# Substitutions in a nanobody designed against a DUF1987 protein

The target is a DUF1987 domain-containing protein from a Bacteroidota bacterium.

Target sequence: MELLRIESTKFTPGILLDPHTHVLEFYGFSLPENAIEFYDPVIHWIANYKNKILSMSAFPNIHVIFKFSYFNSSSLRKIIEIFGHFSELYHKGVPITISWQYDSEDLSMAESGKEIGEIAKIPVTLVAYN

Starting nanobody, numbered sequentially: QVQLQESGGGLVQAGGSLRLSCAASGNIDGIVAMGWYRQAPGKERELVASINILGYTKYADSVKGRFTISRDNAKNTVYLQMNSLKPEDTAVYYCAALALRRVGRRGRPFGRIMYWGQGTQVTVSS

Predicted complex (target, then binder):
Amino acid sequence: MELLRIESTKFTPGILLDPHTHVLEFYGFSLPENAIEFYDPVIHWIANYKNKILSMSAFPNIHVIFKFSYFNSSSLRKIIEIFGHFSELYHKGVPITISWQYDSEDLSMAESGKEIGEIAKIPVTLVAYN
Amino acid sequence: QVQLQESGGGLVQAGGSLRLSCAASGNIDGIVAMGWYRQAPGKERELVASINILGYTKYADSVKGRFTISRDNAKNTVYLQMNSLKPEDTAVYYCAALALRRVGRRGRPFGRIMYWGQGTQVTVSS
Repeated sequence: MELLRIESTKFTPGILLDPHTHVLEFYGFSLPENAIEFYDPVIHWIANYKNKILSMSAFPNIHVIFKFSYFNSSSLRKIIEIFGHFSELYHKGVPITISWQYDSEDLSMAESGKEIGEIAKIPVTLVAYN
Repeated sequence: QVQLQESGGGLVQAGGSLRLSCAASGNIDGIVAMGWYRQAPGKERELVASINILGYTKYADSVKGRFTISRDNAKNTVYLQMNSLKPEDTAVYYCAALALRRVGRRGRPFGRIMYWGQGTQVTVSS
């Protein structure tokens, strides 16, 4: 399967999903006019990637990095759906880690990452920057 | 801004079954869980069952094995199938939805807001 790359804009996040290094990155601002239209291709890619990983005889280490500056309520639902796929990998024994990076002055972003991890029942490592 | 529409309550004999429905409408994007609470006369409102948007469920110990919560993927509707009903299940049953909403500005966390239905009476006669 091929790498998925979406360039960030003022209102939509950058996304870089590399199926060869197993590093999955989400960053920037998430205020898409249509969250379904923006995220559903990304979610479809992740679902296919998950199935490929689960079919392997030995699981790779997967590193997921979230570095949002902001996201709105409609993005929240889609982010939780993405976490659902990562949670399935985690509970099936895949060595997957989720790093939720946040500006040290933006404690509400840190709390958002913690809460999403609790909803999806997957550990989230909170990583302050600055 | 979330409206919860409940249906399915009524009178049933002990050992019988009922199915409750609750449909959510309005600004539903932030809903992360839905479920049912109940309140009998003179008692506090208690959680009966909940299901989150990823399908994880919770049940009160008193209803495990008898009640089943489910969700329609497309409709933001939850159902409570109540089997083997007992007189002690007699209560007003309230649909509830938990939403995470961004409140205020300047990096405030998502607020947790509970929305409630009007309640529906379930009466189990002996």

All structures and binding outcomes here are computed predictions, not assay results.

## CDR2 and CDR3 against the target's helices

Is the nanobody predicted to bind better with I53Y, R108K and F110Q? No, about the same, so the starting design remains the parent, the best design so far. In CDR2, Y53 adds a hydrogen bond to target E81. In CDR3, Q110 trades phenylalanine's packing on target F71 and L76 for contact with E111, and K108 loses a backbone hydrogen bond to target S108. Gains and losses may cancel.

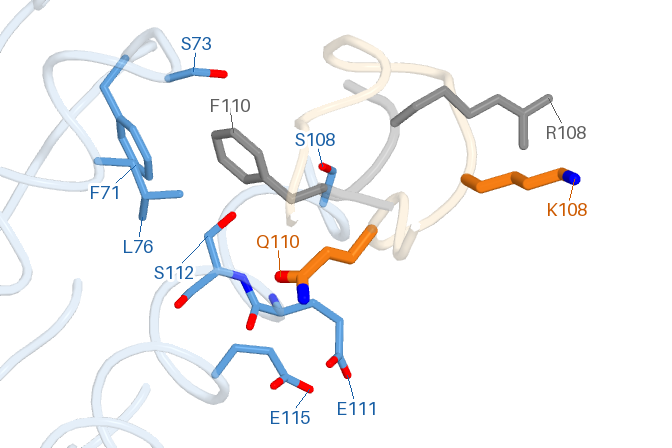
F110Q and R108K near target F71, L76, S108 and E111, with old side chains gray, new ones orange and target residues blue. Dashes in these pictures mark polar contacts in a single prediction; the discussion ignores those that don't recur across predictions.

Is predicted binding preserved, improved or reduced following N52D, I53V and F110Y? Greatly reduced. V53 still meets target I80, but D52 loses the hydrogen bond to the backbone of target I119, plausibly because aspartate lacks asparagine's donor group. Y110 leaves target F71 and L76.

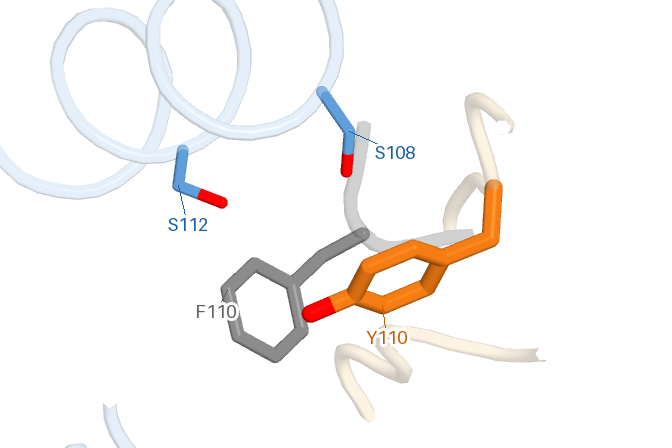
F110Y near target S108 and S112, with the old binder laid onto the new pose.

Does the N52R, L100F, G107R, R108M mutant gain or lose predicted affinity relative to the parent? It loses a great deal, and no reliable complex emerges. The substitutions disturb the hydrogen bond to target I119, packing on target L76 and E115, and the segment bonded to target S108, so the cause cannot be singled out.

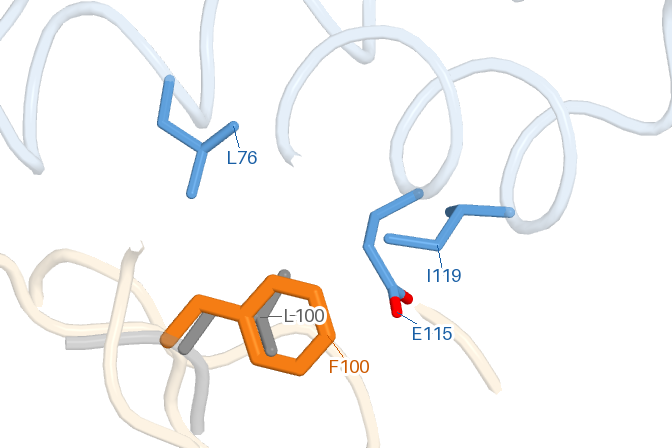
L100F beside target L76, E115 and I119.

Do N52V, Y56W and R112K improve modelled binding? No, it is far worse. K112 keeps the salt bridge to target E115, and W56 still lies against target K121. However, the hydrogen bonds to target S87 and I119 disappear, suggesting that CDR2 needs well-placed polar groups as well as bulk.

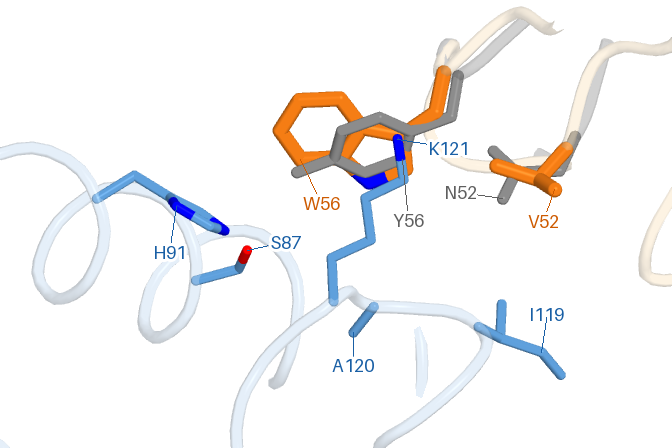
Y56W and N52V near target S87, I119 and K121.

What happens to predicted binding following Y56L, L100E, R102S and P109R? It falls sharply, leaving no dependable pose. Leucine cannot reproduce Y56's hydrogen bond to target S87, and serine offers less surface than R102 laid against target Y70. E100 may also be repelled by target E115, which L100 touches.

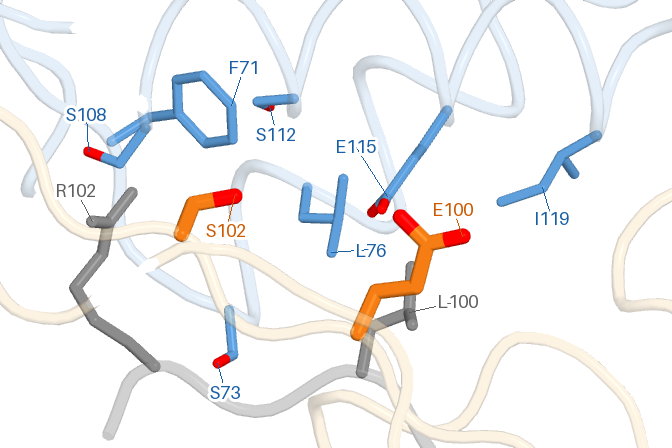
L100E and R102S near target F71, L76 and E115.

Is the I53V, L54N, Y56V mutant expected to gain or lose affinity? It loses heavily and cannot be placed with confidence. The parent's I53 and L54 cover target I80, with L54 also reaching G84 and A120. Smaller or polar side chains probably suit this nonpolar patch poorly, and V56 lacks the hydroxyl that bonds to target S87.

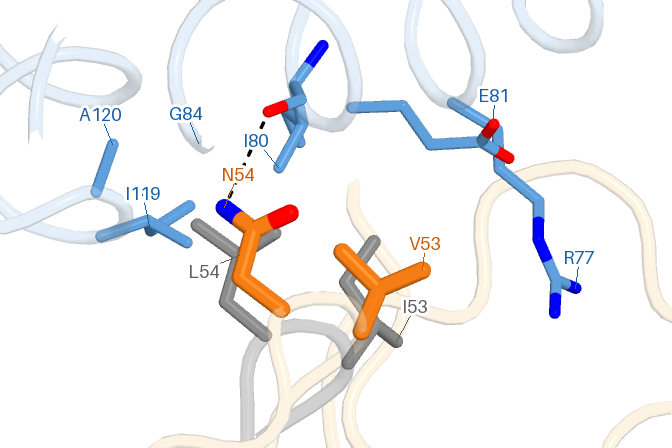
L54N and I53V near target I80, G84 and A120.

## CDR1 and the middle of CDR3

Is the nanobody predicted to bind better with D29A, N52L and G107L? No, far worse, with no trustworthy pose. A29 shortens a CDR1 side chain resting on target S74, and L52 cannot make asparagine's hydrogen bond. Leucine may also crowd the spot where G107's backbone bonds to target S108.

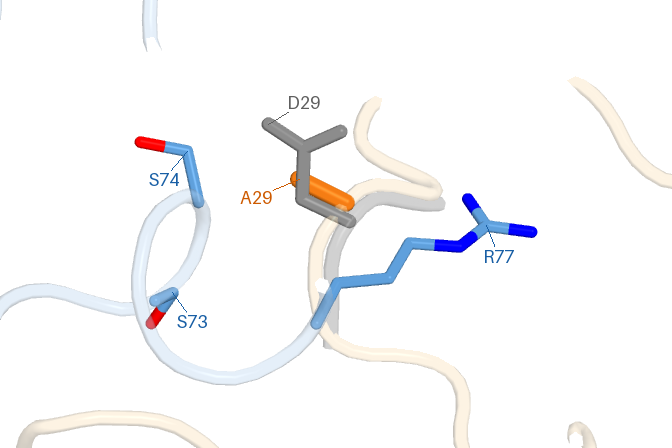
D29A beside target S73, S74 and R77.

Is modelled binding preserved, improved or reduced following I31V, R102F and V103D? Improved, and this mutant becomes the parent. V31's backbone bonds to target R77, while F102 packs against target F71, N72, S73 and L76. D103 makes no lasting contact. The pose shifts: binder F110 leaves target F71 and L76, while the backbones of binder G104 and G107 bond to target Y70 and F71, respectively. An aromatic ring plausibly suits this partly hydrophobic surface, although the three substitutions share the credit.

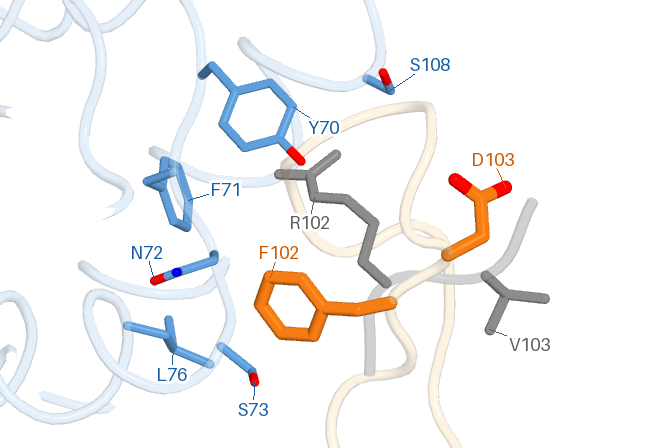
R102F and V103D near target Y70, F71, S73 and L76.

Does the V31K, L100R, G104S, R108H mutant gain or lose predicted affinity? It loses greatly and adopts a different pose. R100 leaves target L76 and forms a salt bridge with target D106. The backbone bonds from binder positions 31, 104 and 108 to target R77, Y70 and F71 vanish, and H108 meets target F29 instead. The new contacts apparently do not compensate.

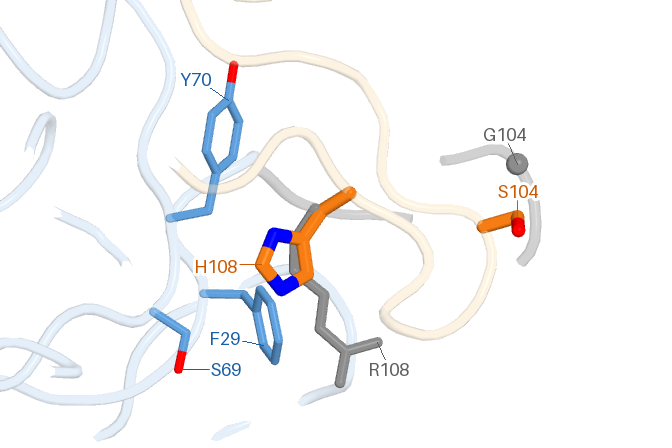
R108H and G104S near target F29, S69 and Y70, with the old binder laid onto the new pose.

Do D29Y, G104W, R108N and R112Y improve computed binding? No, it is worse. Y29 adds packing on target R77, but the backbone bonds to target Y70 and F71 are lost. Neutral N108 and Y112 also give up the salt bridges to target D106 and E115, which may contribute.

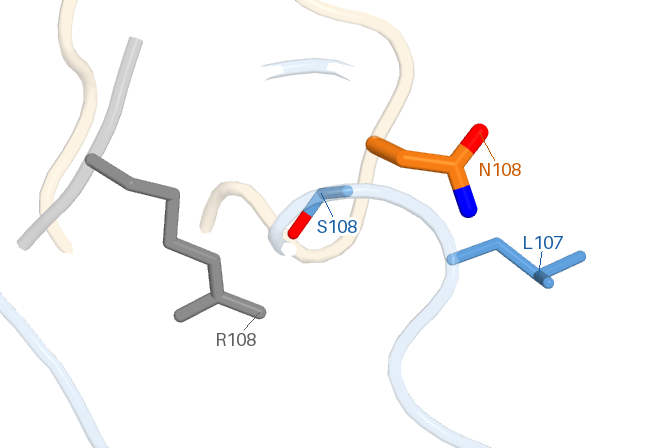
R108N near target L107 and S108, with the old binder laid onto the new pose.

How does predicted binding respond to L54S, R106M, G107F and R112H? It drops steeply, and no convincing complex forms. Serine removes leucine's cover over target I80, while histidine is a poor salt-bridge partner for target E115. F107 may crowd the spot where glycine bonds to target F71's backbone.

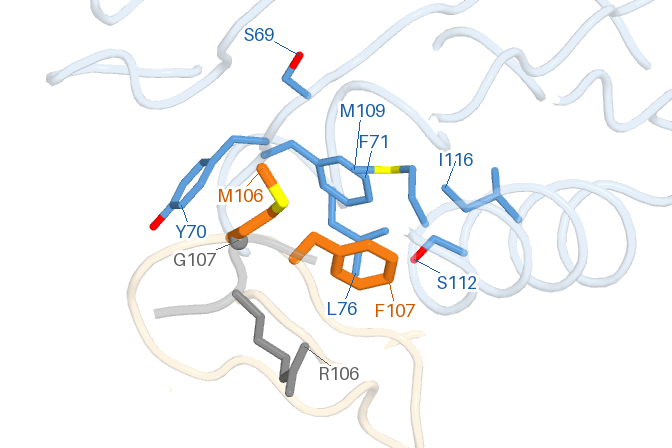
G107F and R106M near target Y70, F71 and M109, with the mutant laid onto the parent's pose.

Is the L100F, G104A, G107A, R108P mutant expected to gain or lose affinity? Neither; predicted affinity is about conserved, and the parent stays. F100 extends beyond target L76 to E115, I116 and I119. A107 touches target Y70, and P108 keeps packing on target F71, S108 and M109. Added packing may offset the lost backbone bonds and the lost salt bridge to target D106. L100F is therefore tolerable in this setting.

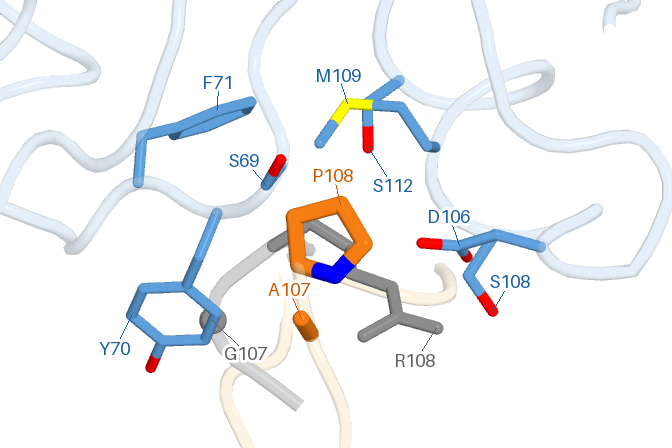
R108P and G107A near target Y70, F71, S108 and M109.

## The length of CDR3 and its neighboring loops

Is the nanobody predicted to bind better with L98Y, R101G, R105P and R108K? Yes, better, and this mutant becomes the parent. Y98 hydrogen bonds to target E115, where leucine made no steady contact. G101 and P105 replace arginines that hardly engaged the target. K108 exchanges arginine's broader contacts for a backbone bond to target S108, and binder F102 moves off target N72 and S73 and onto Y70. Glycine and proline may help reshape the loop, but no substitution is tested alone.

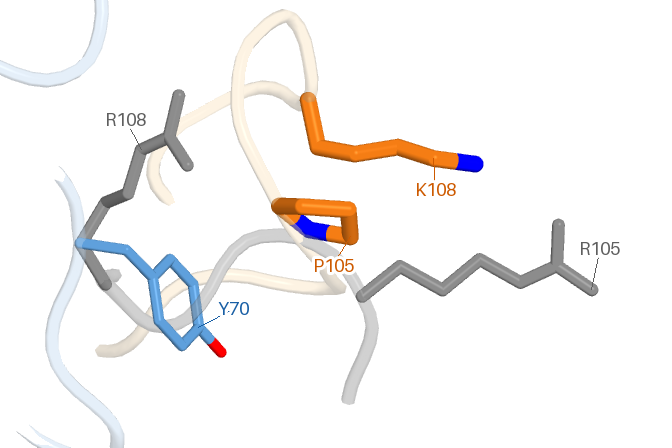
R108K and R105P with target Y70, the old binder laid onto the new pose.

Is predicted binding preserved, improved or reduced following I28T, Y98L, R106G and P109R? Roughly preserved, so the parent is kept. T28 retains the backbone bond to target R77, and binder positions 106 and 109 stay peripheral. Reverting to L98 removes the hydrogen bond to target E115, so that bond seems dispensable here, perhaps because binder G104 bonds to target Y70 again.

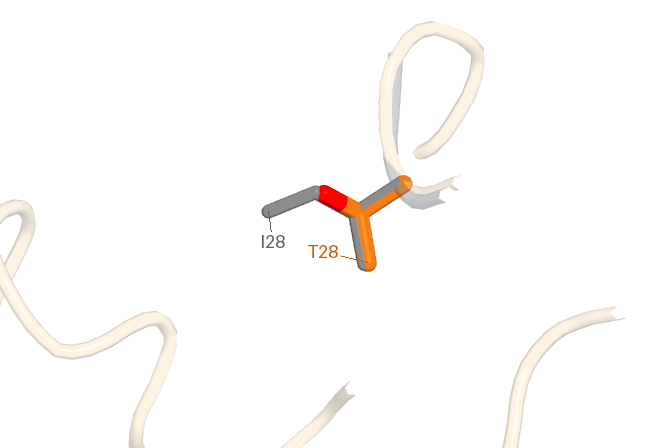
I28T, with no target residue close enough to be drawn.

Does the L54S, F102W, P105F, F110Y mutant gain or lose modelled affinity? It loses heavily and has no credible pose. The parent's F102 fits among target Y70, F71, S108, M109 and S112, and its F110 lies along target S108, E111, S112 and E115. Larger side chains may not fit, though S54 again strips packing from target I80.

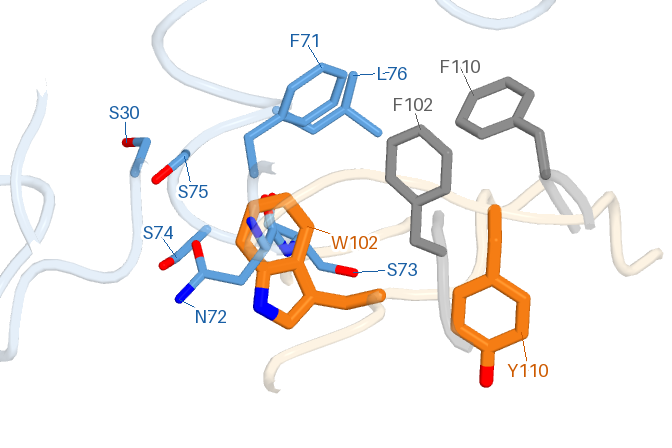
F102W and F110Y near target F71, S73 and L76, with the mutant laid onto the parent's pose.

Do L100G, F102W and F110L improve predicted binding? No, it is far worse. G100 loses packing on target E115, W102 only grazes target Y70 and S73, and L110 merely brushes target S108. With L54 intact this time, the loss points to CDR3 packing.

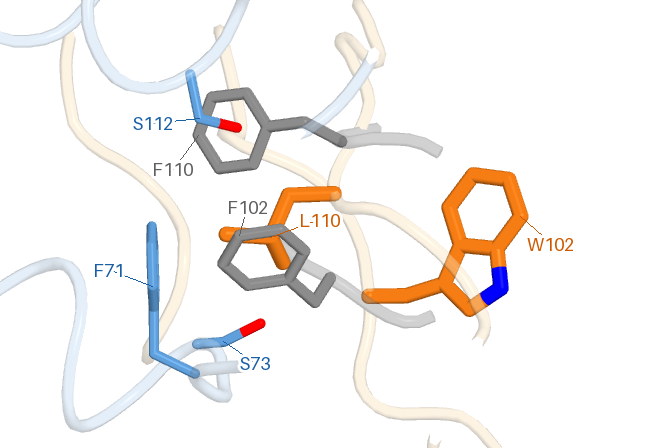
F102W and F110L near target F71, S73 and S112, with the old binder laid onto the new pose.

What becomes of computed binding following L100I, F102T, P109G and F110I? It is reduced. I100 adds contact with target L76, and T102 hydrogen bonds along target Y70 to S73. Yet T102 leaves target S108, M109 and S112, while I110 leaves target E111 and E115. The new polar contacts seem not to repay the lost aromatic packing.

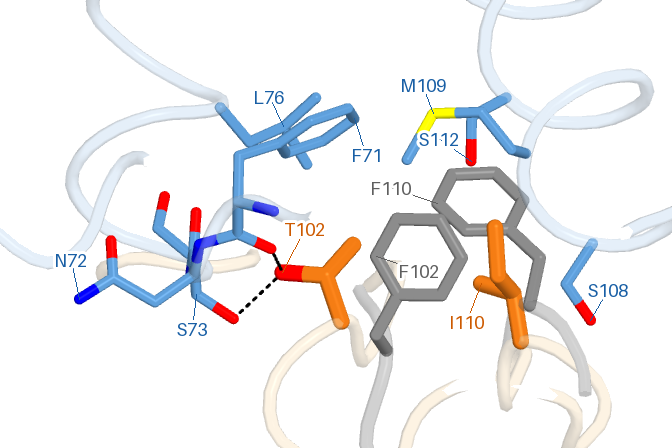
F102T and F110I near target F71, S73, M109 and S112.

Is the I53L, Y56K, G101A, R112K mutant expected to gain or lose affinity? It loses affinity. L53 still packs on target R77 and I80, and K112 keeps the salt bridges to target E111 and E115. A101 gives up only a glancing contact. The likeliest cause is K56, which loses target S87 and A120 and puts a positive charge beside target K121.

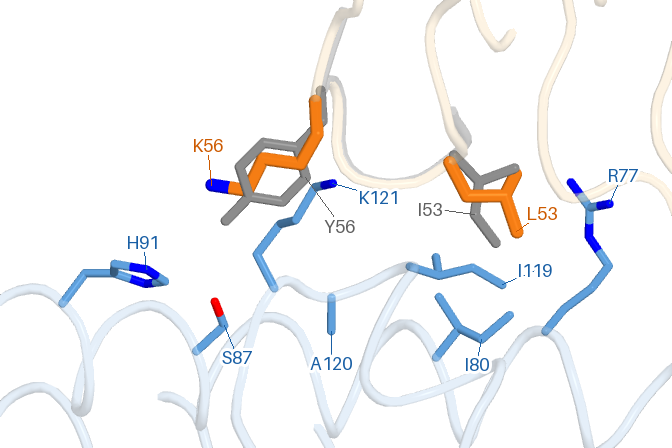
Y56K and I53L near target I80, S87, A120 and K121.

## What the target asks of a binder

The best design carries I31V, L98Y, R101G, R102F, V103D, R105P and R108K. It is predicted to bind better than the starting nanobody, with a confidently modelled interface.

Final nanobody: QVQLQESGGGLVQAGGSLRLSCAASGNIDGVVAMGWYRQAPGKERELVASINILGYTKYADSVKGRFTISRDNAKNTVYLQMNSLKPEDTAVYYCAAYALGFDGPRGKPFGRIMYWGQGTQVTVSS

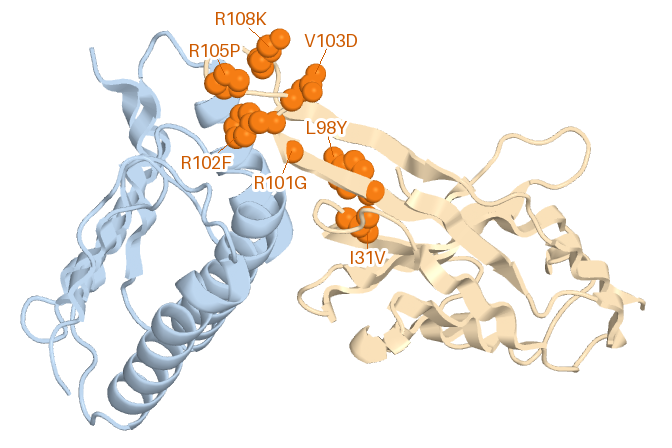
The final complex, with the target pale blue, the binder pale orange and side chains that differ from the start shown as orange spheres.

In CDR2, the predictions favor N52 bonding to target I119's backbone, hydrophobic residues at 53 and 54 over target I80, and Y56 reaching target S87. Every mutant that replaces N52, L54 or Y56 fares worse, though always alongside other substitutions. CDR1 meets target R77 mainly through its backbone.

In CDR3, they favor phenylalanine at 102 against target Y70, F71 and M109, a hydrophobic residue at 100, and F110 along the helix bearing target S108 to E115. Arginine at 112 complements target E111 and E115. Binder positions 108 and 109 appear more permissive.

The predictions argue against polar residues at binder position 54, charge or glycine at 100, tryptophan at 102, tyrosine at 110, and bulky side chains at 107.